# Designing an antibody Fv against an AraC/XylS-type helix-turn-helix protein

The target is an HTH araC/xylS-type domain-containing protein from the Bacteroidota/Chlorobiota group.

Target sequence: MIALTGVSASRFVRNYRLEHAHQLLQNKVGTVSEIAYRVGYSSPAYFTKCFTEDYGISPSQVKKEV

Starting antibody, numbered sequentially along each chain: VH: QVQLQESGPGLVKPSETLSLTCTVSGGTFMSSFISLGWIRQPPGKGLEWIGSISRSGSTYYNPSLKSRVTISVDTSKNQFSLKMNSMTAADTAVYYCARTYYYYRSRFSKRHRQAISYWGQGTLVTVSS VL: QSALTQPPSVSGAPGQRVAISCTGSSALIGDDNAVHWYQQLPRTAPKLLIYGNSNRRSGVPDRFSGSQSGTSASLVITGLQPEDEADYFCQSTDSKTGVWVFGTGTKVTVL

Predicted structure:
Amino acid sequence: MIALTGVSASRFVRNYRLEHAHQLLQNKVGTVSEIAYRVGYSSPAYFTKCFTEDYGISPSQVKKEV
Amino acid sequence: QVQLQESGPGLVKPSETLSLTCTVSGGTFMSSFISLGWIRQPPGKGLEWIGSISRSGSTYYNPSLKSRVTISVDTSKNQFSLKMNSMTAADTAVYYCARTYYYYRSRFSKRHRQAISYWGQGTLVTVSS
Amino acid sequence: QSALTQPPSVSGAPGQRVAISCTGSSALIGDDNAVHWYQQLPRTAPKLLIYGNSNRRSGVPDRFSGSQSGTSASLVITGLQPEDEADYFCQSTDSKTGVWVFGTGTKVTVL
């Protein structure tokens, strides 16, 4: 798995979850906390941290775009 | 709230260079999903894309204007700018700065899903002697 | 070369339905693009109304709707109100060149 994707399994899962979260945010599917739980985070604060680190924009700021 | 504000001269002489700056406040300046750009509208006419710049520094210009346009960024001031050389009367227009958002789930997918999420108020630039 | 064509004007009485078409090549309207719609009130900057063919931006009334089929997109206003009198522009990105293309614009007049 890692050799085929060029990333670790944990990084792959993180990328997948955050891409799914971005789609849900754009489609107005719920609050930031609801989306965090839905994509597999147990902490909305940690989700926000990871999302912002990877994308350079917070989940709440994404919601303001839509 | 995200706000964009154009600044620069409202009058430019023929053959001279237009220089405009846009200040972005109230939100994220640039990100994986946010690019910055310039659009113009001649009085009573339609909208024309001038160009854009991504977070990585890649620039994209309207082919009809490419030879005389430069877009640059100053991240320390949350500002980006437009320079347009060799101005003529045909360049008289309202100039808007723009902040785009990528309304698709992945930055590795097609960039063709970008929309202008925030516009500046616009600044009229008249080219006259 | 690449163009998004809109009717120059449409009109309706308050409460009526108006539709604005936006047509272009398959490079401008198709599976690889999305059509966005902007409202420009008199003497103001445009603002984003509909993104991704059919998604209303927050704060946009339900009477505005967008759709896309084939190489055509449409903005529909139902229950037309006097404040809807504005210019409306469609926009997409050419899938071959990456050029941002705006429609020719439609003036909506409320009678």

All structures and binding changes here come from computer predictions of the interface, not from measurements.

Design 1. We begin with heavy-chain S32K and light-chain R57K. The serine hydrogen-bonds to the backbone of target Y55, and the arginine to that of target E65. If these edits are introduced, the predicted verdict for binding is improvement, so this design becomes the reference, the best so far, on which we build. Heavy-chain K32 keeps the backbone-to-backbone bond, light-chain K57 only grazes the target's tail, and heavy-chain R107 gains a backbone hydrogen bond to target Q23. Both edited positions give up a hydrogen bond, so the gain has no obvious explanation.

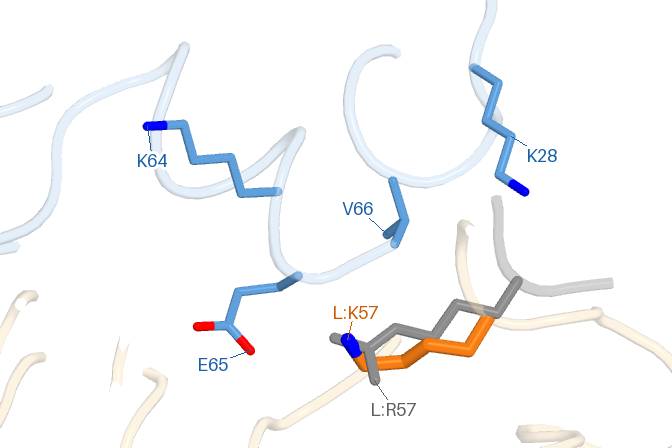
Light-chain R57K near target K28, K64, E65 and V66, with the old side chain gray, the new one orange and target residues blue. The close-ups each come from a single predicted structure, whose polar contacts are dashed; the text counts only contacts that most of the models share.

Design 2. Heavy-chain R99N replaces an arginine that forms a salt bridge with target E65. For this edit, predicted binding is far lower, and the reference stays. The model cannot place the variant reliably. Asparagine is short and neutral, so it probably lacks both the reach and the charge to pair with the glutamate.

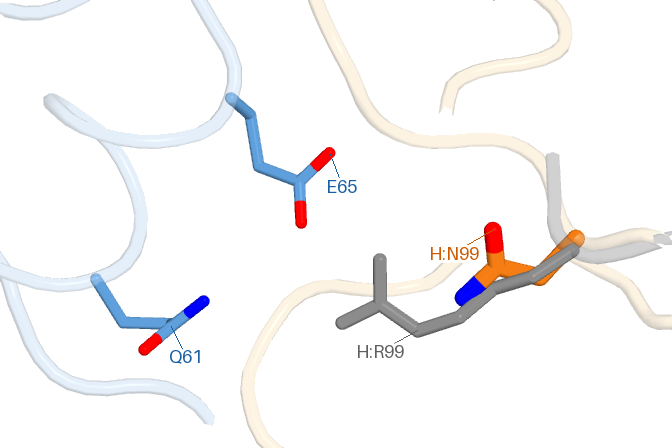
Heavy-chain R99N, laid onto the reference pose, near target Q61 and E65.

Design 3. Heavy-chain Y104S removes a ring lying against target H22, at a position whose backbone hydrogen-bonds to target Q26. The model suggests this may leave the antibody about equally potent at binding, and the edit is not kept. Serine preserves that backbone bond, although the ring's packing and some neighboring contacts disappear. The ring therefore seems dispensable.

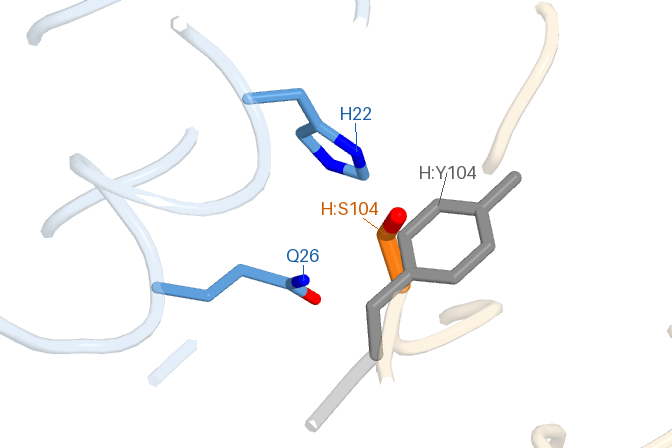
Heavy-chain Y104S beside target H22 and Q26.

Design 4. Heavy-chain T28W and R107N come together. The threonine touches target I57, while the arginine hydrogen-bonds to target Y16 and Q23 and rests against H20. The pair is predicted to be roughly neutral for binding, and the reference stands. Tryptophan covers target G56 and I57, while asparagine makes no lasting contact. Either gains offset losses, or neither side chain matters much.

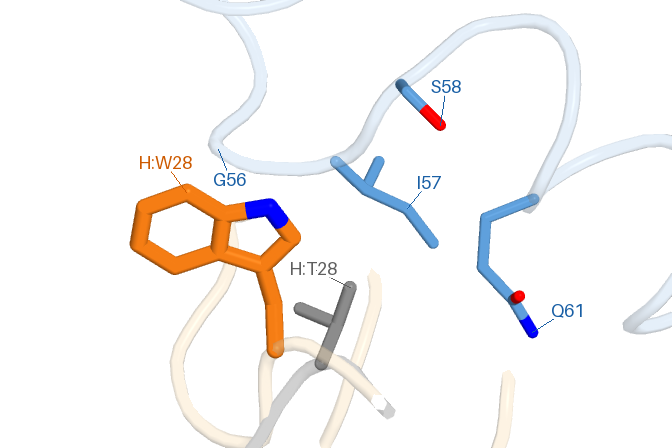
Heavy-chain T28W beside target G56, I57, S58 and Q61.

Design 5. Heavy-chain Y101H alters a tyrosine that hydrogen-bonds to target H22 and lies against V62 and E65. If histidine is introduced, the computed verdict is impaired binding, so tyrosine stays. No dependable pose emerges. The smaller ring plausibly cannot span these target residues as tyrosine and its hydroxyl do.

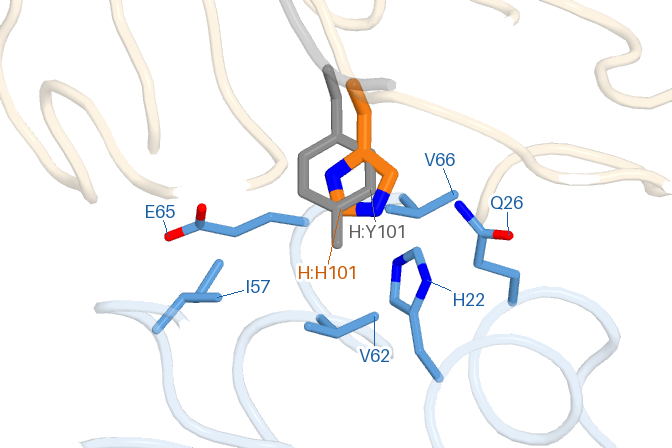
Heavy-chain Y101H among target H22, Q26, V62 and E65.

Design 6. This design combines heavy-chain Y102W and Y103R with light-chain S58Q. The first tyrosine bonds through its backbone to target Q26, the second touches target Q26, E65 and V66, and the serine hydrogen-bonds to the backbone of target V66. For this combination, predicted binding is lower, and it is dropped. The new geometry is uncertain. Changing the side chains around the target's tail may spoil a close fit, but no single edit can be blamed.

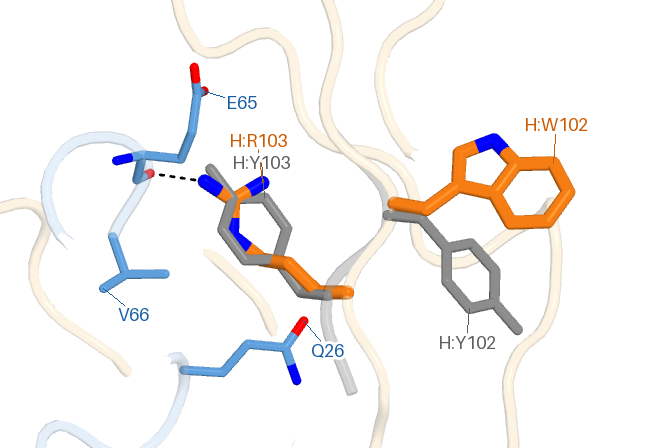
Heavy-chain Y103R and Y102W near target Q26, E65 and V66.

Design 7. The edits are heavy-chain S31R, F33S, Y104F and R107E. On the target, the serine touches G56 and I57, the phenylalanine H22 and Y55, the tyrosine H22 and Q26, and the arginine Y16, H20 and Q23. Together they are predicted to render the antibody far less potent at binding than the reference, and none is kept. The model finds no trustworthy arrangement. Losing the aromatic packing of heavy-chain F33 is one possible cause, alongside the added bulk and altered charges elsewhere.

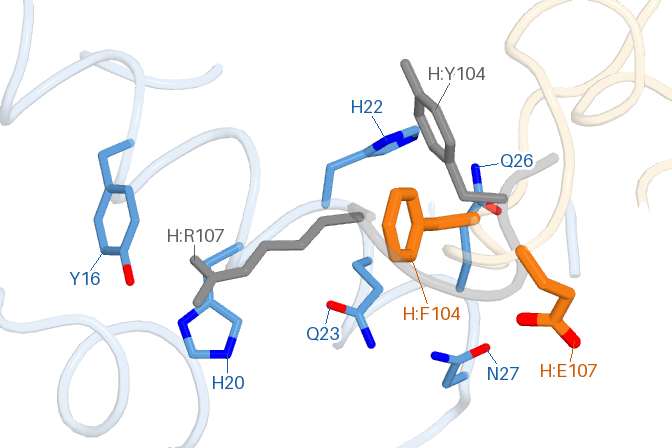
Heavy-chain Y104F and R107E, laid onto the reference pose, near target Y16, H20, H22, Q23 and Q26.

Design 8. Heavy-chain Y102L, Y104V and I116V all lie in CDR-H3. Both tyrosines bond through their backbones to target Q26, the second also touches target H22, and the isoleucine has no stable contact. The set is predicted to be beneficial for binding and becomes the reference. Heavy-chain V104 retains its backbone bond, L102 only brushes the target, and V116 stays out of contact. No new interaction explains the gain, though smaller side chains might let the loop settle more easily.

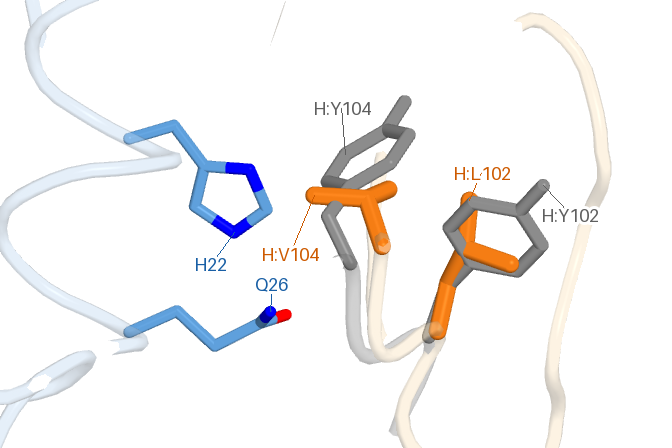
Heavy-chain Y104V and Y102L beside target H22 and Q26.

Design 9. Next come heavy-chain I34Y, Y103I and R107K. The isoleucine rests on target I57, the tyrosine touches target Q26 and V66 and bonds to the E65 backbone, and the arginine meets target Y16, E19 and H20. If these edits are introduced, the expected verdict for binding is severe impairment, so the reference holds. With no reliable pose, we can only suspect crowding at heavy-chain position 34 or the loss of the tyrosine's hydrogen bond.

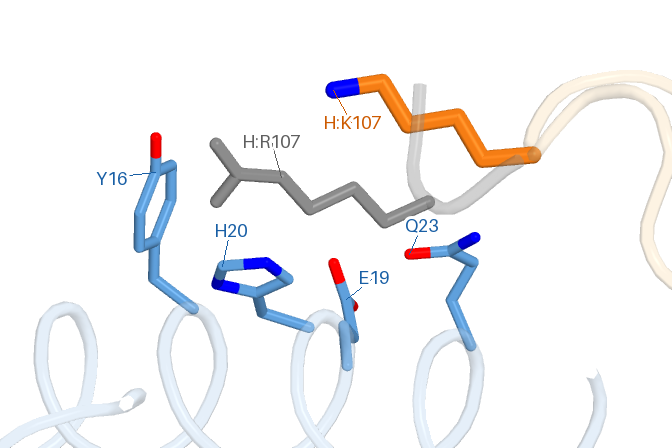
Heavy-chain R107K, laid onto the reference pose, near target Y16, E19, H20 and Q23.

Design 10. Here we have heavy-chain T28P, M30L, G57R and S106P. The threonine contacts target I57, the methionine and serine skim target G56 and Q23 respectively, and the glycine has no steady partner. For this set, computed binding is higher, and it becomes the reference. Heavy-chain P28 reaches target Q61 as well as I57, while the other new residues touch little or nothing. Light-chain K57 gains a bond to the target E65 backbone, and heavy-chain R107 leaves target Y16 and H20. The prolines may help by stiffening their loops, although no edit is tested alone.

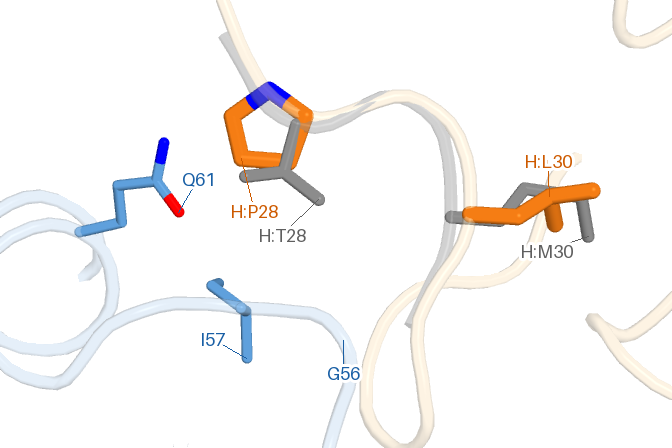
Heavy-chain T28P and M30L near target G56, I57 and Q61.

Design 11. Consider heavy-chain I34V, R99E and R105P. The isoleucine now just grazes target I57, heavy-chain R99 pairs with target E65, and heavy-chain R105 has no regular contact. In the model, these edits are strongly detrimental to binding, and they are discarded. The valine touches target E65 and the proline skims target Q23, but the new glutamate puts a negative charge beside target E65. Repulsion in place of a salt bridge is the likely cause, consistent with design 2.

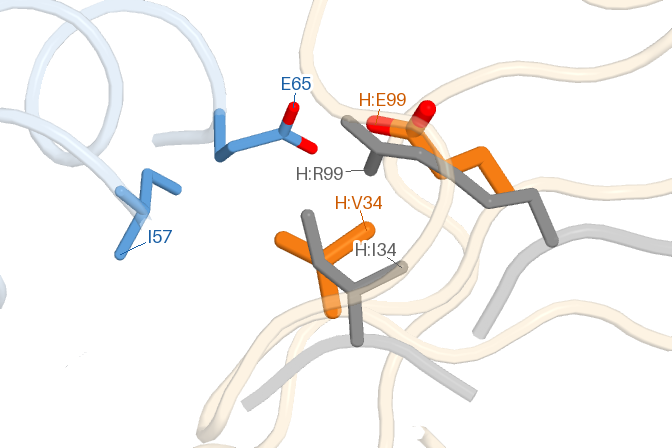
Heavy-chain I34V and R99E beside target I57 and E65.

Design 12. Heavy-chain S31A removes the hydroxyl from a serine lying against target G56 and I57. The edit is likely detrimental to predicted binding, so serine stays. Alanine keeps the same packing, while heavy-chain Y101 gains a hydrogen bond to target Q26 and light-chain K57 loses its bond to target E65. These contacts do not clearly explain the decline, though a small polar group may suit this target loop.

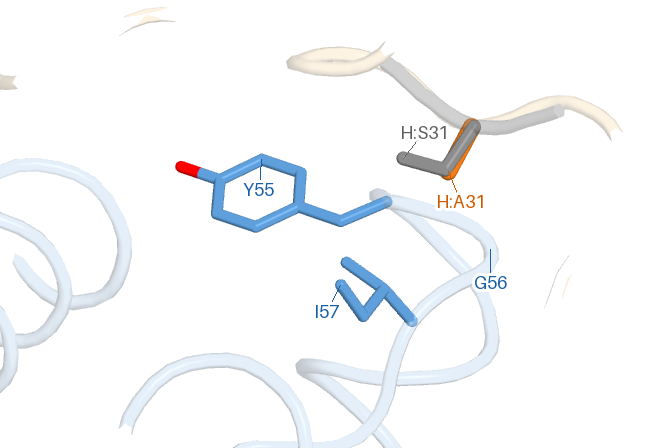
Heavy-chain S31A beside target Y55, G56 and I57.

Design 13. Heavy-chain S31M and Y101S change that same serine and the tyrosine now resting on target E65. If both are introduced, the predicted verdict is greatly impaired binding, and neither is carried forward. The variant has no well-defined pose. Each position has already proved sensitive in the model, so both the longer methionine and the missing ring may contribute.

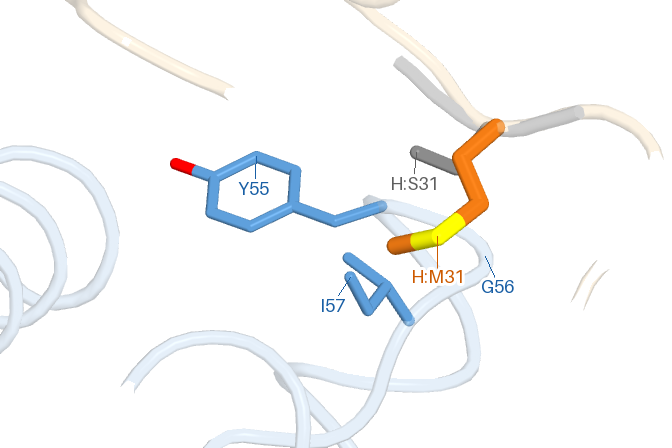
Heavy-chain S31M, laid onto the reference pose, near target Y55, G56 and I57.

Design 14. Heavy-chain Q114A shortens a CDR-H3 glutamine that has no persistent target contact. For this edit, predicted binding is higher, and we have a new reference. Alanine makes no steady contact either, but heavy-chain I34 and R99 now pack against target E65, and heavy-chain Y101 hydrogen-bonds to target Q26. Meanwhile, heavy-chain Y103 lets go of target E65 and V66. The benefit appears indirect, perhaps arising from a shift in the loop's shape.

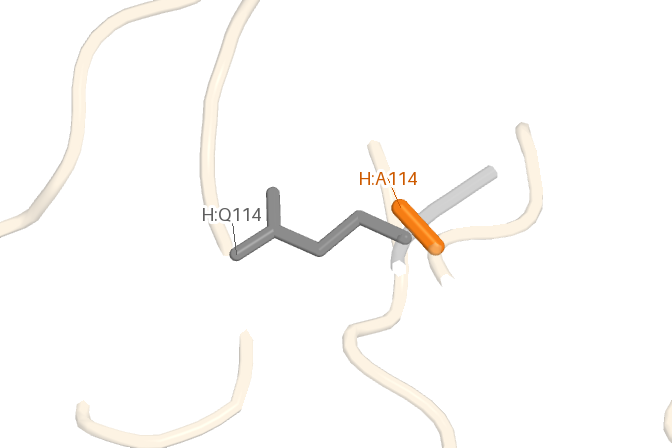
Heavy-chain Q114A, with no target residue close enough to be drawn.

Design 15. This design carries heavy-chain F33I, I34F, Y103D and K110R. On the target, the phenylalanine touches H22 and Y55, the isoleucine I57 and E65, and the tyrosine Q26, while the lysine forms a salt bridge with E19. By the model's estimate, the edits may render the antibody far less potent at binding, and the reference is unchanged. The new isoleucine adds contacts with target I57 and V62, the new phenylalanine keeps its position's partners, and aspartate hydrogen-bonds to target Q26, but arginine loses the salt bridge. That loss, or an added negative charge facing a site with glutamates, may outweigh the new contacts.

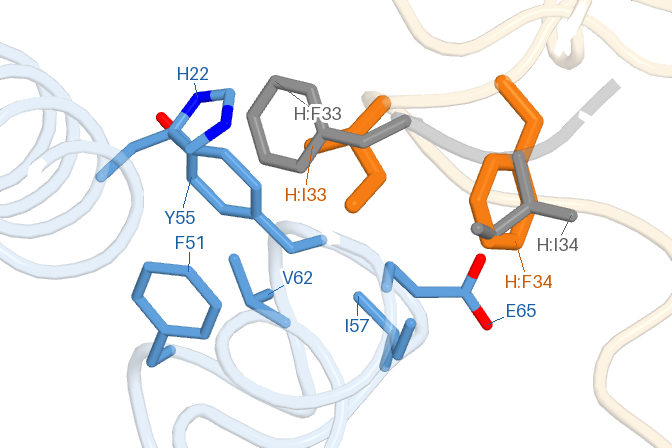
Heavy-chain F33I and I34F among target H22, F51, Y55, I57, V62 and E65.

Design 16. Heavy-chain S31A returns with heavy-chain Y103Q and A115F. The serine touches target G56 and I57, the tyrosine touches target Q26, and the original alanine has no stable partner. The combination is expected to be detrimental to binding and is not kept. The first two positions retain their packing, phenylalanine only brushes target E65 and V66, and light-chain K57 gains contacts with target K64 and V66. Heavy-chain K110 again loses its salt bridge to target E19. This may contribute, although heavy-chain S31A is already unfavorable alone.

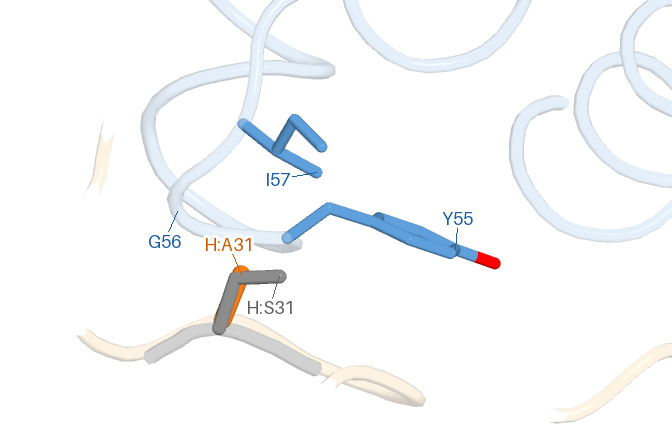
Heavy-chain S31A near target Y55, G56 and I57.

The best overall is design 14, carrying heavy-chain T28P, M30L, S32K, G57R, Y102L, Y104V, S106P, Q114A and I116V, plus light-chain R57K. Its predicted binding is far better than that of the starting antibody, and the model is moderately confident in its interface.

Final sequence: VH: QVQLQESGPGLVKPSETLSLTCTVSGGPFLSKFISLGWIRQPPGKGLEWIGSISRSRSTYYNPSLKSRVTISVDTSKNQFSLKMNSMTAADTAVYYCARTYLYVRPRFSKRHRAAVSYWGQGTLVTVSS VL: QSALTQPPSVSGAPGQRVAISCTGSSALIGDDNAVHWYQQLPRTAPKLLIYGNSNRKSGVPDRFSGSQSGTSASLVITGLQPEDEADYFCQSTDSKTGVWVFGTGTKVTVL

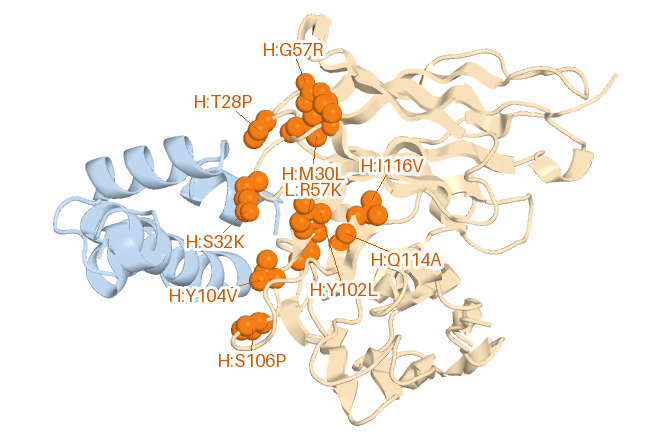
The whole final complex, with the target pale blue, the antibody pale orange and side chains that differ from the start as orange spheres.

So what does this target want? The predictions most clearly favor a long, positive side chain at heavy-chain position 99, facing target E65, and tyrosine at heavy-chain position 101, reaching target H22, Q26 and the tail. They also prefer serine at heavy-chain position 31, against target G56 and I57.

Combined edits give weaker support for keeping heavy-chain F33 against target H22 and Y55, heavy-chain Y103 against target Q26, and heavy-chain K110 paired with target E19. The same holds for light-chain S58, bonded to target V66. Heavy-chain positions 32 and 104 hydrogen-bond through their backbones and accept other side chains.

Around this core, the predictions favor designs with smaller residues at heavy-chain positions 102, 104 and 114 and prolines at 28 and 106, although only Q114A shows a benefit on its own. They argue against neutralizing or reversing the charge facing target E65, shrinking heavy-chain Y101, or assuming that added contacts make a better design.